A tryptophan, set in a loop just beyond a β-strand, is the landmark of this site on a UDP-glycosyltransferase superfamily protein from Prunus dulcis. Nearby, a helix of the target presents a patch of leucines with lysines at its end.

Target sequence: MDSTRELEPPPTSVCHVVSLPYPGRGHINPMMNLCKLLSSKKPDILITFVVTEEWHGFMGSDQKPHNIRFATVPNLIPSELVRANDILGFVEAVNTKLEAPVEQLLDRLEQPVSAIVADLDVVWATRVASRRNIPVASLWPMSPSVISGACIIT

Starting minibinder, 67 residues: PSKLGIPIKLILIDKKGNQVEATLSSDDDDDAAFEFLLAFILSADSDDDDDEDELKEAFKKFIKKLQ

Structure prediction before any mutation:
């Protein structure tokens, strides 16, 4: 049985979207809300939402659609709890330390990746996608109309 | 208010490496941007030439809504 069901694992032939949010407060929830909207419009899309281990801990008990799953990368950037103390250092760490772990994560995924949806501030995501011939959309999900307007449409 | 004038930037790169960049500057763009994103994701799962035409049509509708 390789088709989708309520409790079964995702099939390997599914349309698989990897979401790469910027790993900071004010960025993660809007990207998750965009992913929830995609899930509601196309329940047969598998979405892998990539977060640090820290952010997984912050979000892990939150309710989410069954076709959205978390995947984690190591805590190689400063904690969100101290980001305000050195914003530029946080940005530099995201720019230089997360690309390799995300590439390693992509290598481990069982389902082939059909597309990447990334926060525009995750500047290396387009390069990662291009090296792998994966289509990529890079955008700012914090636009109120993108998140709110789609909810209104339904 | 600065939020009404904040541009929304989209960068799309398809599996062949073709890149499109667009900048959005109105509130109505967000609904069209979501529909375009959805069309892009669905076309990315296929190599069919009809899917490429559907993406072009979704992009034309998106641009038309900017007018």
């Amino acid at each position: 049985m390789d088709s989708t069901r309520e409790l079964e694992p995702p099939p390997t032939s599914v349309c698989h979207v990897v979401s790469l949010p910027y790993p900071g407060r004010g960025h993660i929830n809007p990207m998750m809300n965009l992913c929830k909207l995609l899930s509601s419009k196309k329940p047969d899309i598998l979405i892998t939402f990539v977060v640090t281990e820290e952010w997984h801990g912050f979000m892990g008990s939150d309710q989410k659609p069954h076709n959205i799953r978390f995947a984690t990368v190591p805590n190689l950037i400063p904690s969100e709890l101290v980001r305000a103390n050195d914003i530029l250092g946080f940005v530099e760490a995201v720019n230089t330390k997360l690309e390799a772990p995300v590439e390693q994560l992509l290598d481990r995924l069982e389902q082939p990746v059909s597309a990447i949806v990334a926060d525009l501030d995750v500047v290396w995501a387009t390069r990662v996608a291009s090296r792998r011939n994966i289509p990529v959309a890079s955008l700012w999900p914090m636009s109120p109309s993108v998140i709110s307007g789609a909810c209104i449409i339904t | 208010p600065s939020k009404l004038g904040i541009p929304i930037k989209l960068i799309l790169i398809d599996k062949k490496g073709n890149q499109v960049e667009a900048t959005l500057s109105s509130d109505d763009d967000d609904d069209a941007a979501f529909e375009f994103l959805l069309a892009f994701i669905l076309s990315a799962d296929s190599d069919d030439d009809d899917d490429e035409d559907e993406l072009k049509e979704a992009f034309k509708k998106f641009i038309k809504k900017l007018q």

The starting binder paired its strand with target Val136 and Ser138 and laid its helix across target Leu34, Leu37 and Leu38. Each round altered the best design so far, called the parent sequence. All structures and binding effects were computed, and however reasonable they appear, none was measured.

## Round 1: D31T and F40V

Together, D31T and F40V were inferior by the score. In the binder helix, Asp31 had no stable partner, whereas Phe40 rested against target Pro135, Val136 and Ala137. The variant could not be placed reliably. Loss of the ring is a plausible cause, although the substitutions were not separated.

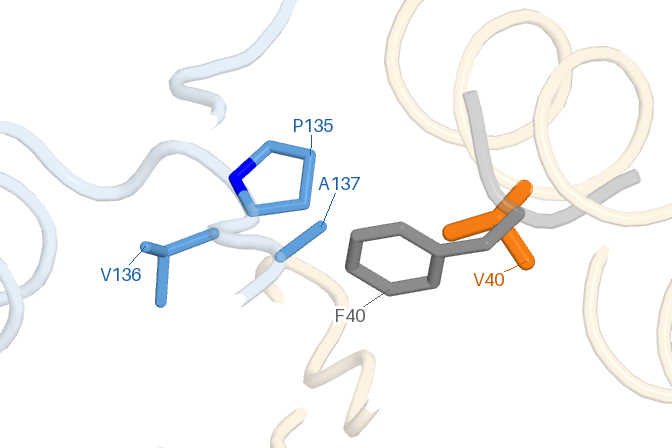
F40V near target Pro135, Val136 and Ala137, with the old side chain gray, the new one orange and target residues blue. Only one of the repeated predictions is pictured each time, with dashes for its possible hydrogen bonds; a bond that most other predictions lack is treated as absent in the text.

## Round 2: L12G

The predicted effect of L12G was negative. Leu12, on the binder strand, had touched target Ala137, and with glycine the binding mode became uncertain. Glycine removes the side chain and loosens the backbone, which may have undermined strand pairing.

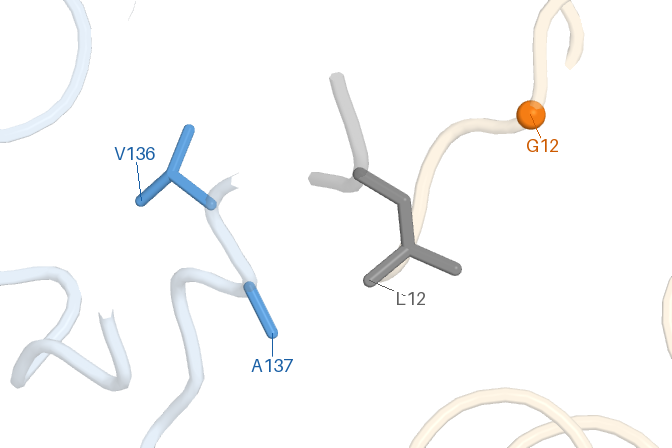
L12G, overlaid on the earlier pose, near target Val136 and Ala137.

## Round 3: D31S

D31S was predicted to be tolerated, with no clear gain, so the parent sequence was kept. Neither aspartate nor serine engaged the target consistently from this helix position. That indifference points toward F40V as the likelier liability in round 1.

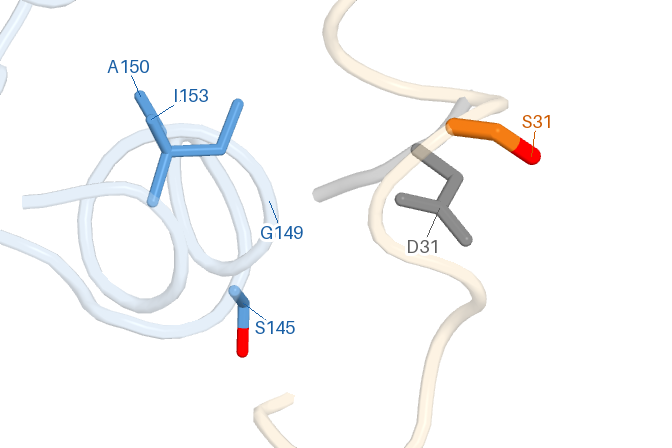
D31S with target Ser145, Gly149, Ala150 and Ile153.

## Round 4: D30Y and L42D

The pair D30Y and L42D was far superior by the score, and both entered the parent sequence. In the binder helix, Asp30 had hydrogen-bonded to target Ser143 and Ser145 and touched Val146. Tyr30 instead hydrogen-bonded to the backbone of target Trp140 and Met142 while lying against Met142, Ser143 and Pro144. Tyrosine suits such a loop by offering both a broad ring and a polar tip.

Further along, binder Asp42 replaced a leucine's nonpolar contact with target Lys42 by a salt bridge. The binder also shifted, bringing its Leu37 against target Leu38 and its Ile41 against target Lys42. Neither substitution can be credited alone.

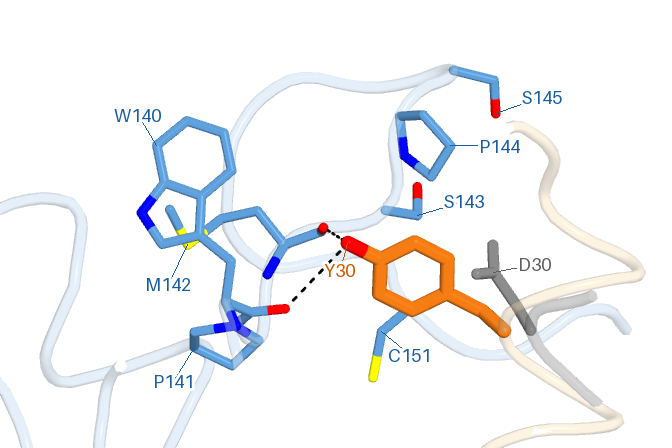
D30Y beside target residues Trp140 to Ser145.

## Round 5: I11T and K15P

Combining I11T with K15P was predicted to be severely damaging. Binder Ile11 had joined the backbone pairing at target Ser138 and touched target Leu120, while Lys15, in the following binder loop, leaned on target Pro135. No dependable arrangement emerged for the variant, so either the more polar strand or the stiffer loop could have been responsible.

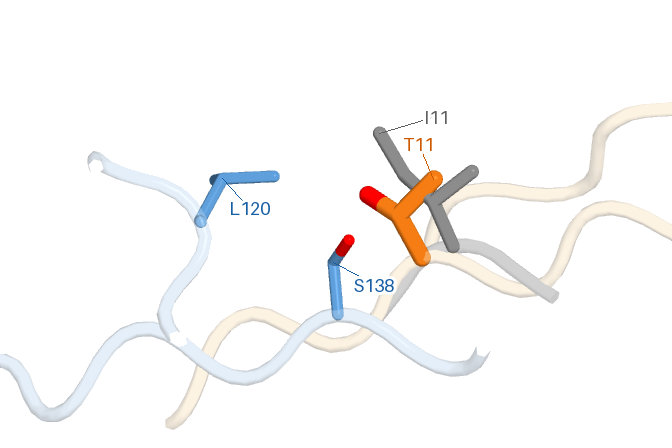
I11T with target Leu120 and Ser138.

## Round 6: K15P

On its own, K15P was far inferior by the score. Proline still met target Pro135, but the binder moved. Its restricted backbone may have distorted the loop leaving the strand. This substitution could therefore account for round 5, leaving the effect of I11T unknown.

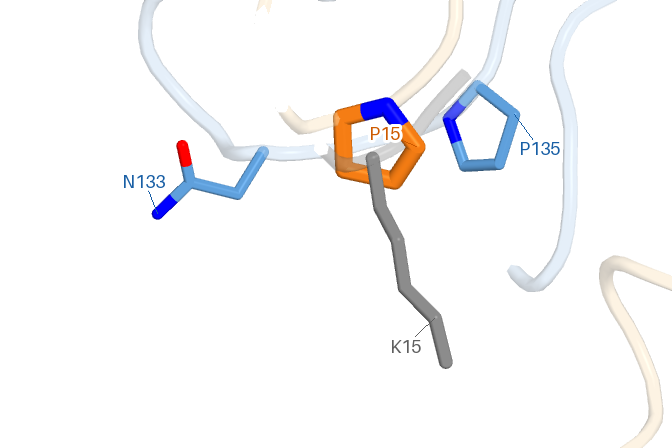
K15P with target Asn133 and Pro135.

## Round 7: I13T and K15P

I13T with K15P had a negative predicted effect. On the binder strand, Thr13 preserved isoleucine's backbone hydrogen bond and packing with target Val136 but lost target Thr126. Binder Pro15 touched target Asn133 as well as Pro135. The penalty was milder than for K15P alone, for reasons the contacts did not reveal.

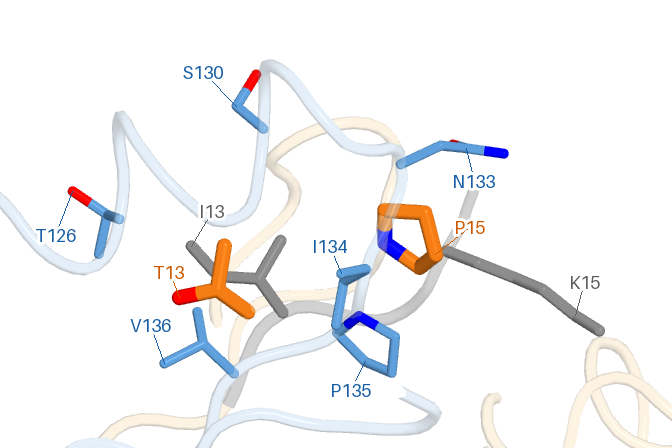
I13T and K15P with target Thr126, Asn133, Pro135 and Val136.

## Round 8: L12V

L12V was predicted to be advantageous and was carried forward. Valine retained the contact with target Ala137, while binder Leu38 gained one with target Lys42 and binder Phe40 one with target Ala115. Because β-branched valine favors strands and glycine does not, a better-ordered strand would explain both this result and round 2.

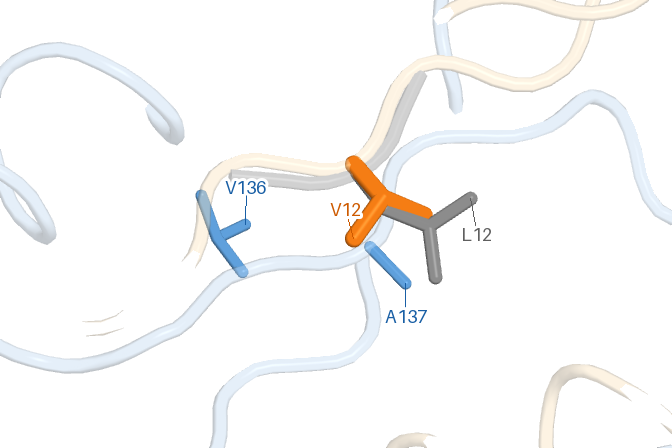
L12V with target Val136 and Ala137.

## Round 9: I6R and A33Q

The variant bearing I6R and A33Q was inferior by the score. In a binder loop, Ile6 had grazed target Trp140, and Arg6 found no lasting partner. In the helix, Gln33 reached target Leu139, which alanine had not, and binder Leu37 met it too. However, binder Tyr30 lost its hydrogen bond to the Trp140 backbone. That loss may have mattered, but this round alone could not assign it to either substitution.

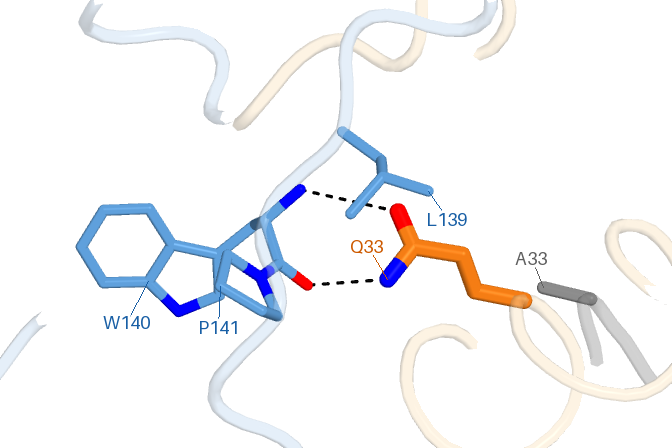
A33Q with target Leu139, Trp140 and Pro141.

## Round 10: K15S

For K15S, the predicted effect was strongly negative. The binder shifted, and Ser15 only brushed target Thr154, where lysine had rested on Pro135. Binder Val12 left target Ala137, and binder Ile13 gave up target Thr126 and its backbone bond to Val136, meeting Cys151 instead. Lysine's long aliphatic stem may thus help hold the strand in register.

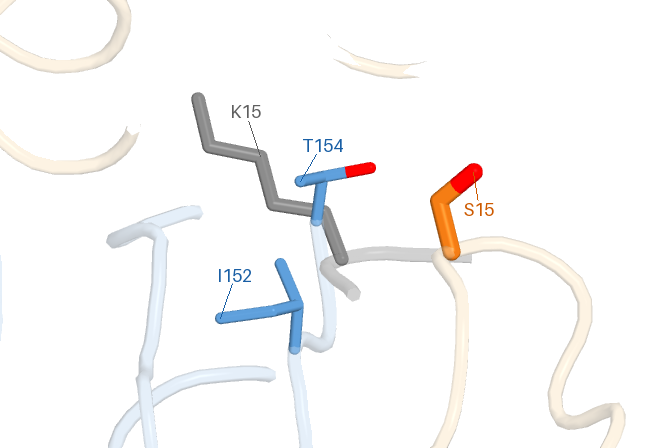
K15S, with the old binder overlaid on the new pose, near target Ile152 and Thr154.

## Round 11: K15P

In the parent sequence containing Val12, K15P was again far inferior by the score. Contact with target Pro135 survived, but the binder was displaced. Its Asp45 gained a hydrogen bond to target Ser114, while its Tyr30, Leu38 and Phe40 lost their links to target Trp140, Lys42 and Ala115, respectively. The loop change apparently spread to the helix.

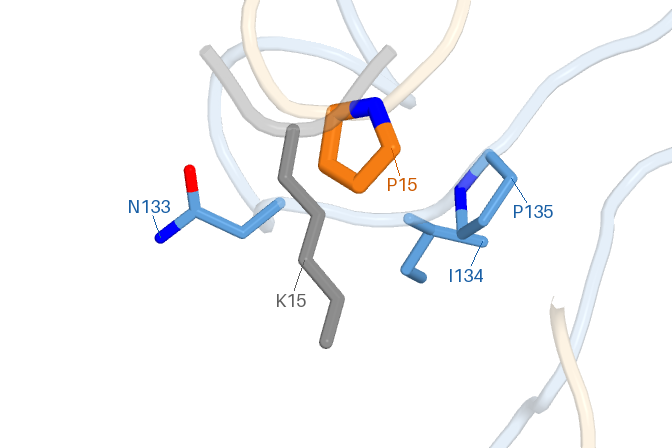
K15P with target Asn133, Ile134 and Pro135.

## Round 12: A44V

A44V was predicted to be highly damaging. Alanine, late in the binder helix, had touched only target Pro135, and valine added Ser114 and Ala115. Meanwhile, binder Tyr30 lost its bond to target Trp140 and its packing against Ser143. The extra bulk may have levered the helix out of position.

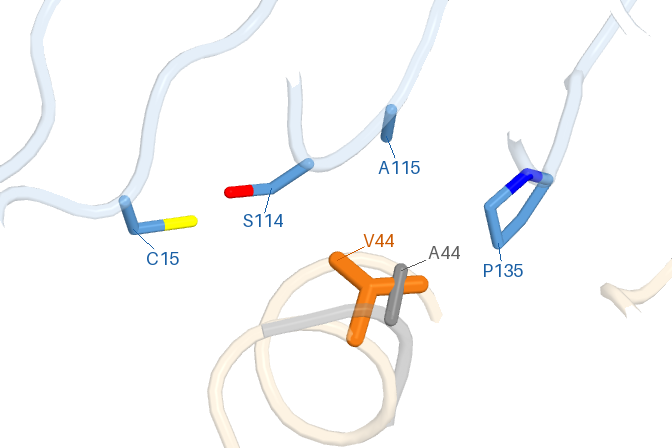
A44V with target Cys15, Ser114, Ala115 and Pro135.

## Round 13: F34W

A large negative effect was predicted for F34W. From the binder helix, tryptophan covered the same target residues as phenylalanine: Leu34, Leu37, Leu38 and Lys41. Although binder Lys9 gained contact with target Leu120, binder Tyr30 lost its links to target Trp140 and Ser143, and binder Leu38 left target Lys42. The larger ring probably fitted only at the expense of other helix contacts.

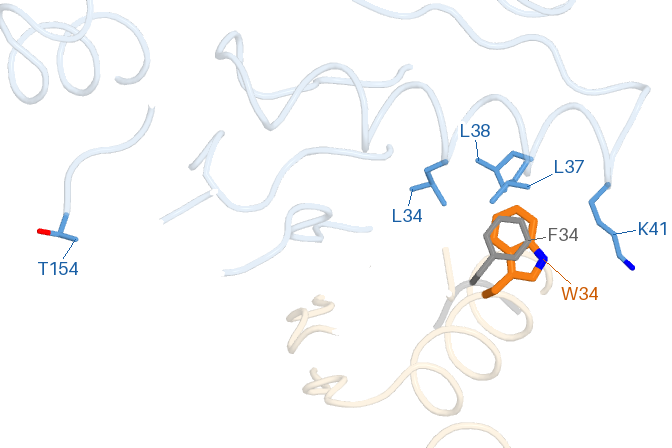
F34W with target Leu34, Leu37, Leu38 and Lys41.

## Round 14: I6R

I6R alone was superior by the score and joined the parent sequence. Where isoleucine had scarcely reached target Trp140, arginine lay against it and formed a salt bridge with target Asp121. Binder Ile8 also gained contact with target Pro144. A long, cationic side chain suits an aromatic ring with an acid nearby. Since round 9 shared this background, its penalty appears attributable to adding A33Q.

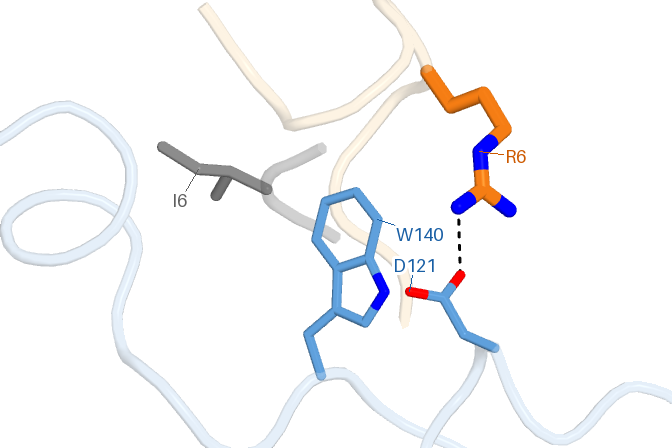
I6R, with the old binder overlaid on the new pose, near target Asp121 and Trp140.

## Round 15: K15P

With Arg6 present, K15P was still predicted to be severely damaging. Proline added target Asn133 to the Pro135 contact, but binder Ile8 parted from target Ile147 and binder Phe40 from target Ala115. A penalty recurring across backgrounds suggested that proline was poorly suited to this loop.

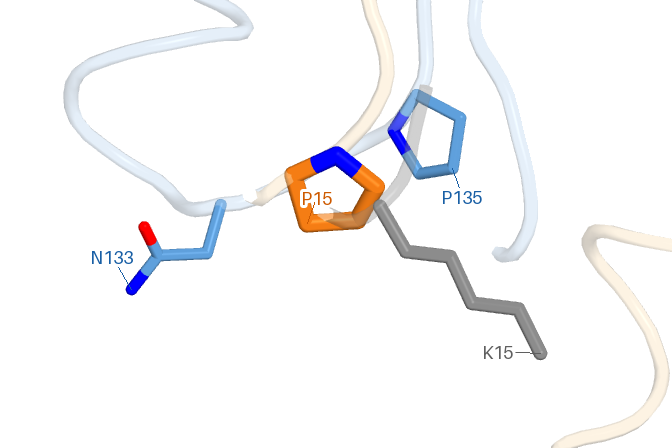
K15P beside target Asn133 and Pro135.

## Round 16: D14R

By the score, D14R was far inferior. Asp14, at the end of the binder strand, had only skimmed target Pro135, whereas arginine packed against target Val136 and paired with its backbone. Binder Ile8, Ile11 and Val12, however, lost target Pro144, Leu120 and Ala137, respectively. The new pairing may have pulled the preceding segment out of place.

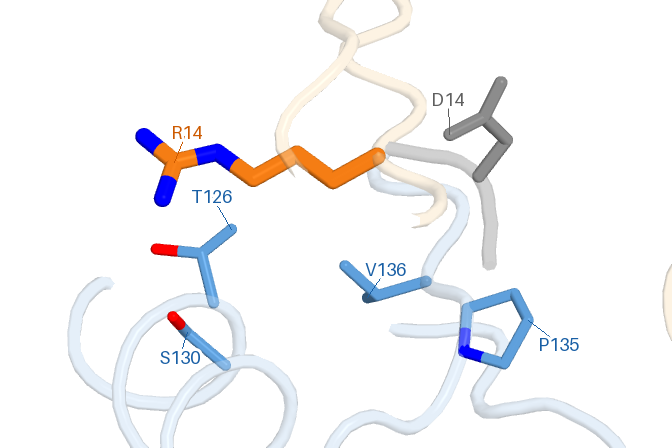
D14R with target Thr126, Ser130, Pro135 and Val136.

## Round 17: I13T

The predicted effect of I13T alone was roughly neutral, and it was not adopted. Threonine kept the contact with target Thr126 and the backbone bond to Val136, but no longer packed against Val136. Binder Ala44 also lost target Pro135. Being β-branched like isoleucine, threonine probably preserved the necessary strand geometry.

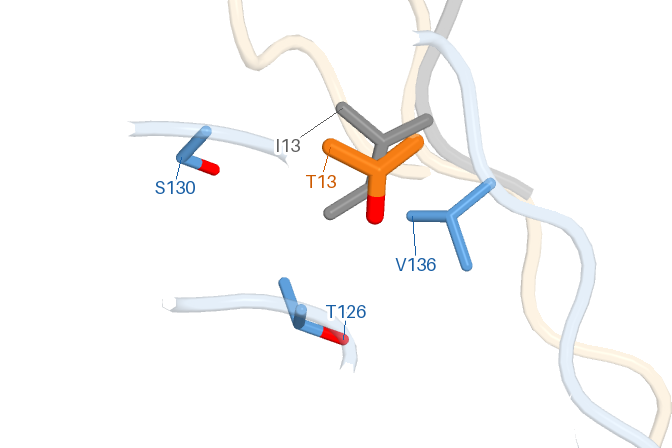
I13T with target Thr126, Ser130 and Val136.

## Round 18: S26R and F40Y

S26R with F40Y was predicted to be very damaging. Ser26, in a binder loop, had made marginal contact with target Pro144, while binder Phe40 nestled among target Ala115, Pro135, Val136 and Ala137. The modelled complex was too uncertain to interpret. A hydroxyl in that nonpolar hollow could be costly, but the arginine cannot be excluded as the cause.

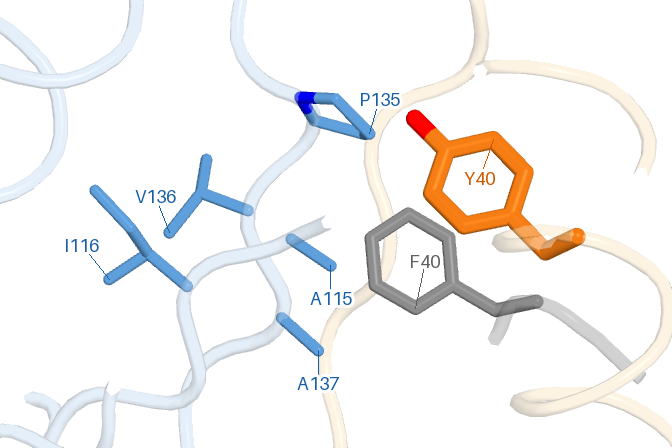
F40Y with target Ala115, Pro135, Val136 and Ala137.

## Final design and target preferences

The best design carried I6R, L12V, D30Y and L42D. It was far superior to the starting design by the score, and its interface was predicted with confidence.

Final sequence: PSKLGRPIKLIVIDKKGNQVEATLSSDDDYDAAFEFLLAFIDSADSDDDDDEDELKEAFKKFIKKLQ

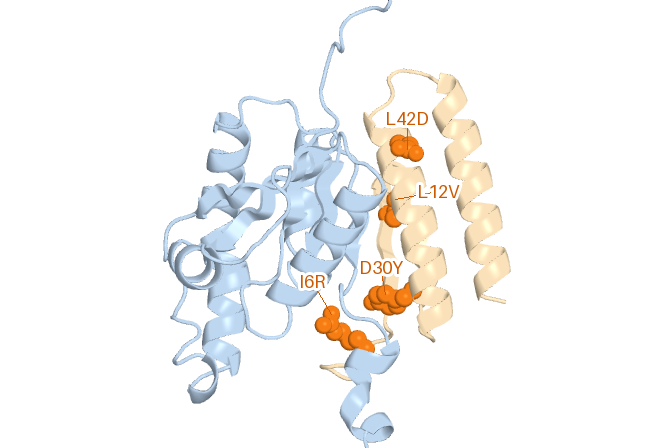
The final complex, with the target pale blue, the binder pale orange and the substituted side chains as orange spheres.

The predictions favored a binder strand paired through positions 11 and 13 with target Ser138 and Val136. Valine was preferred at position 12, isoleucine or threonine served at 13, and lysine at 15 lay against target Pro135. On the binder helix, Phe34, Leu37 and Ile41 covered the target's leucine patch, while Phe40 and a small Ala44 fitted near target Pro135.

Around this nonpolar core, the predictions favored arginine at binder position 6 for target Asp121 and Trp140. They also favored tyrosine at 30 for the Trp140 loop and aspartate at 42 for target Lys42, although these were tested only as a pair.

They disfavored glycine at binder position 12, arginine at 14, proline or serine at 15, added bulk at 34 or 44, glutamine at 33 alongside Arg6 and, less certainly, replacement of Phe40. New local contacts often brought no predicted benefit when the strand packing or the hold of Tyr30 on the target loop was disturbed.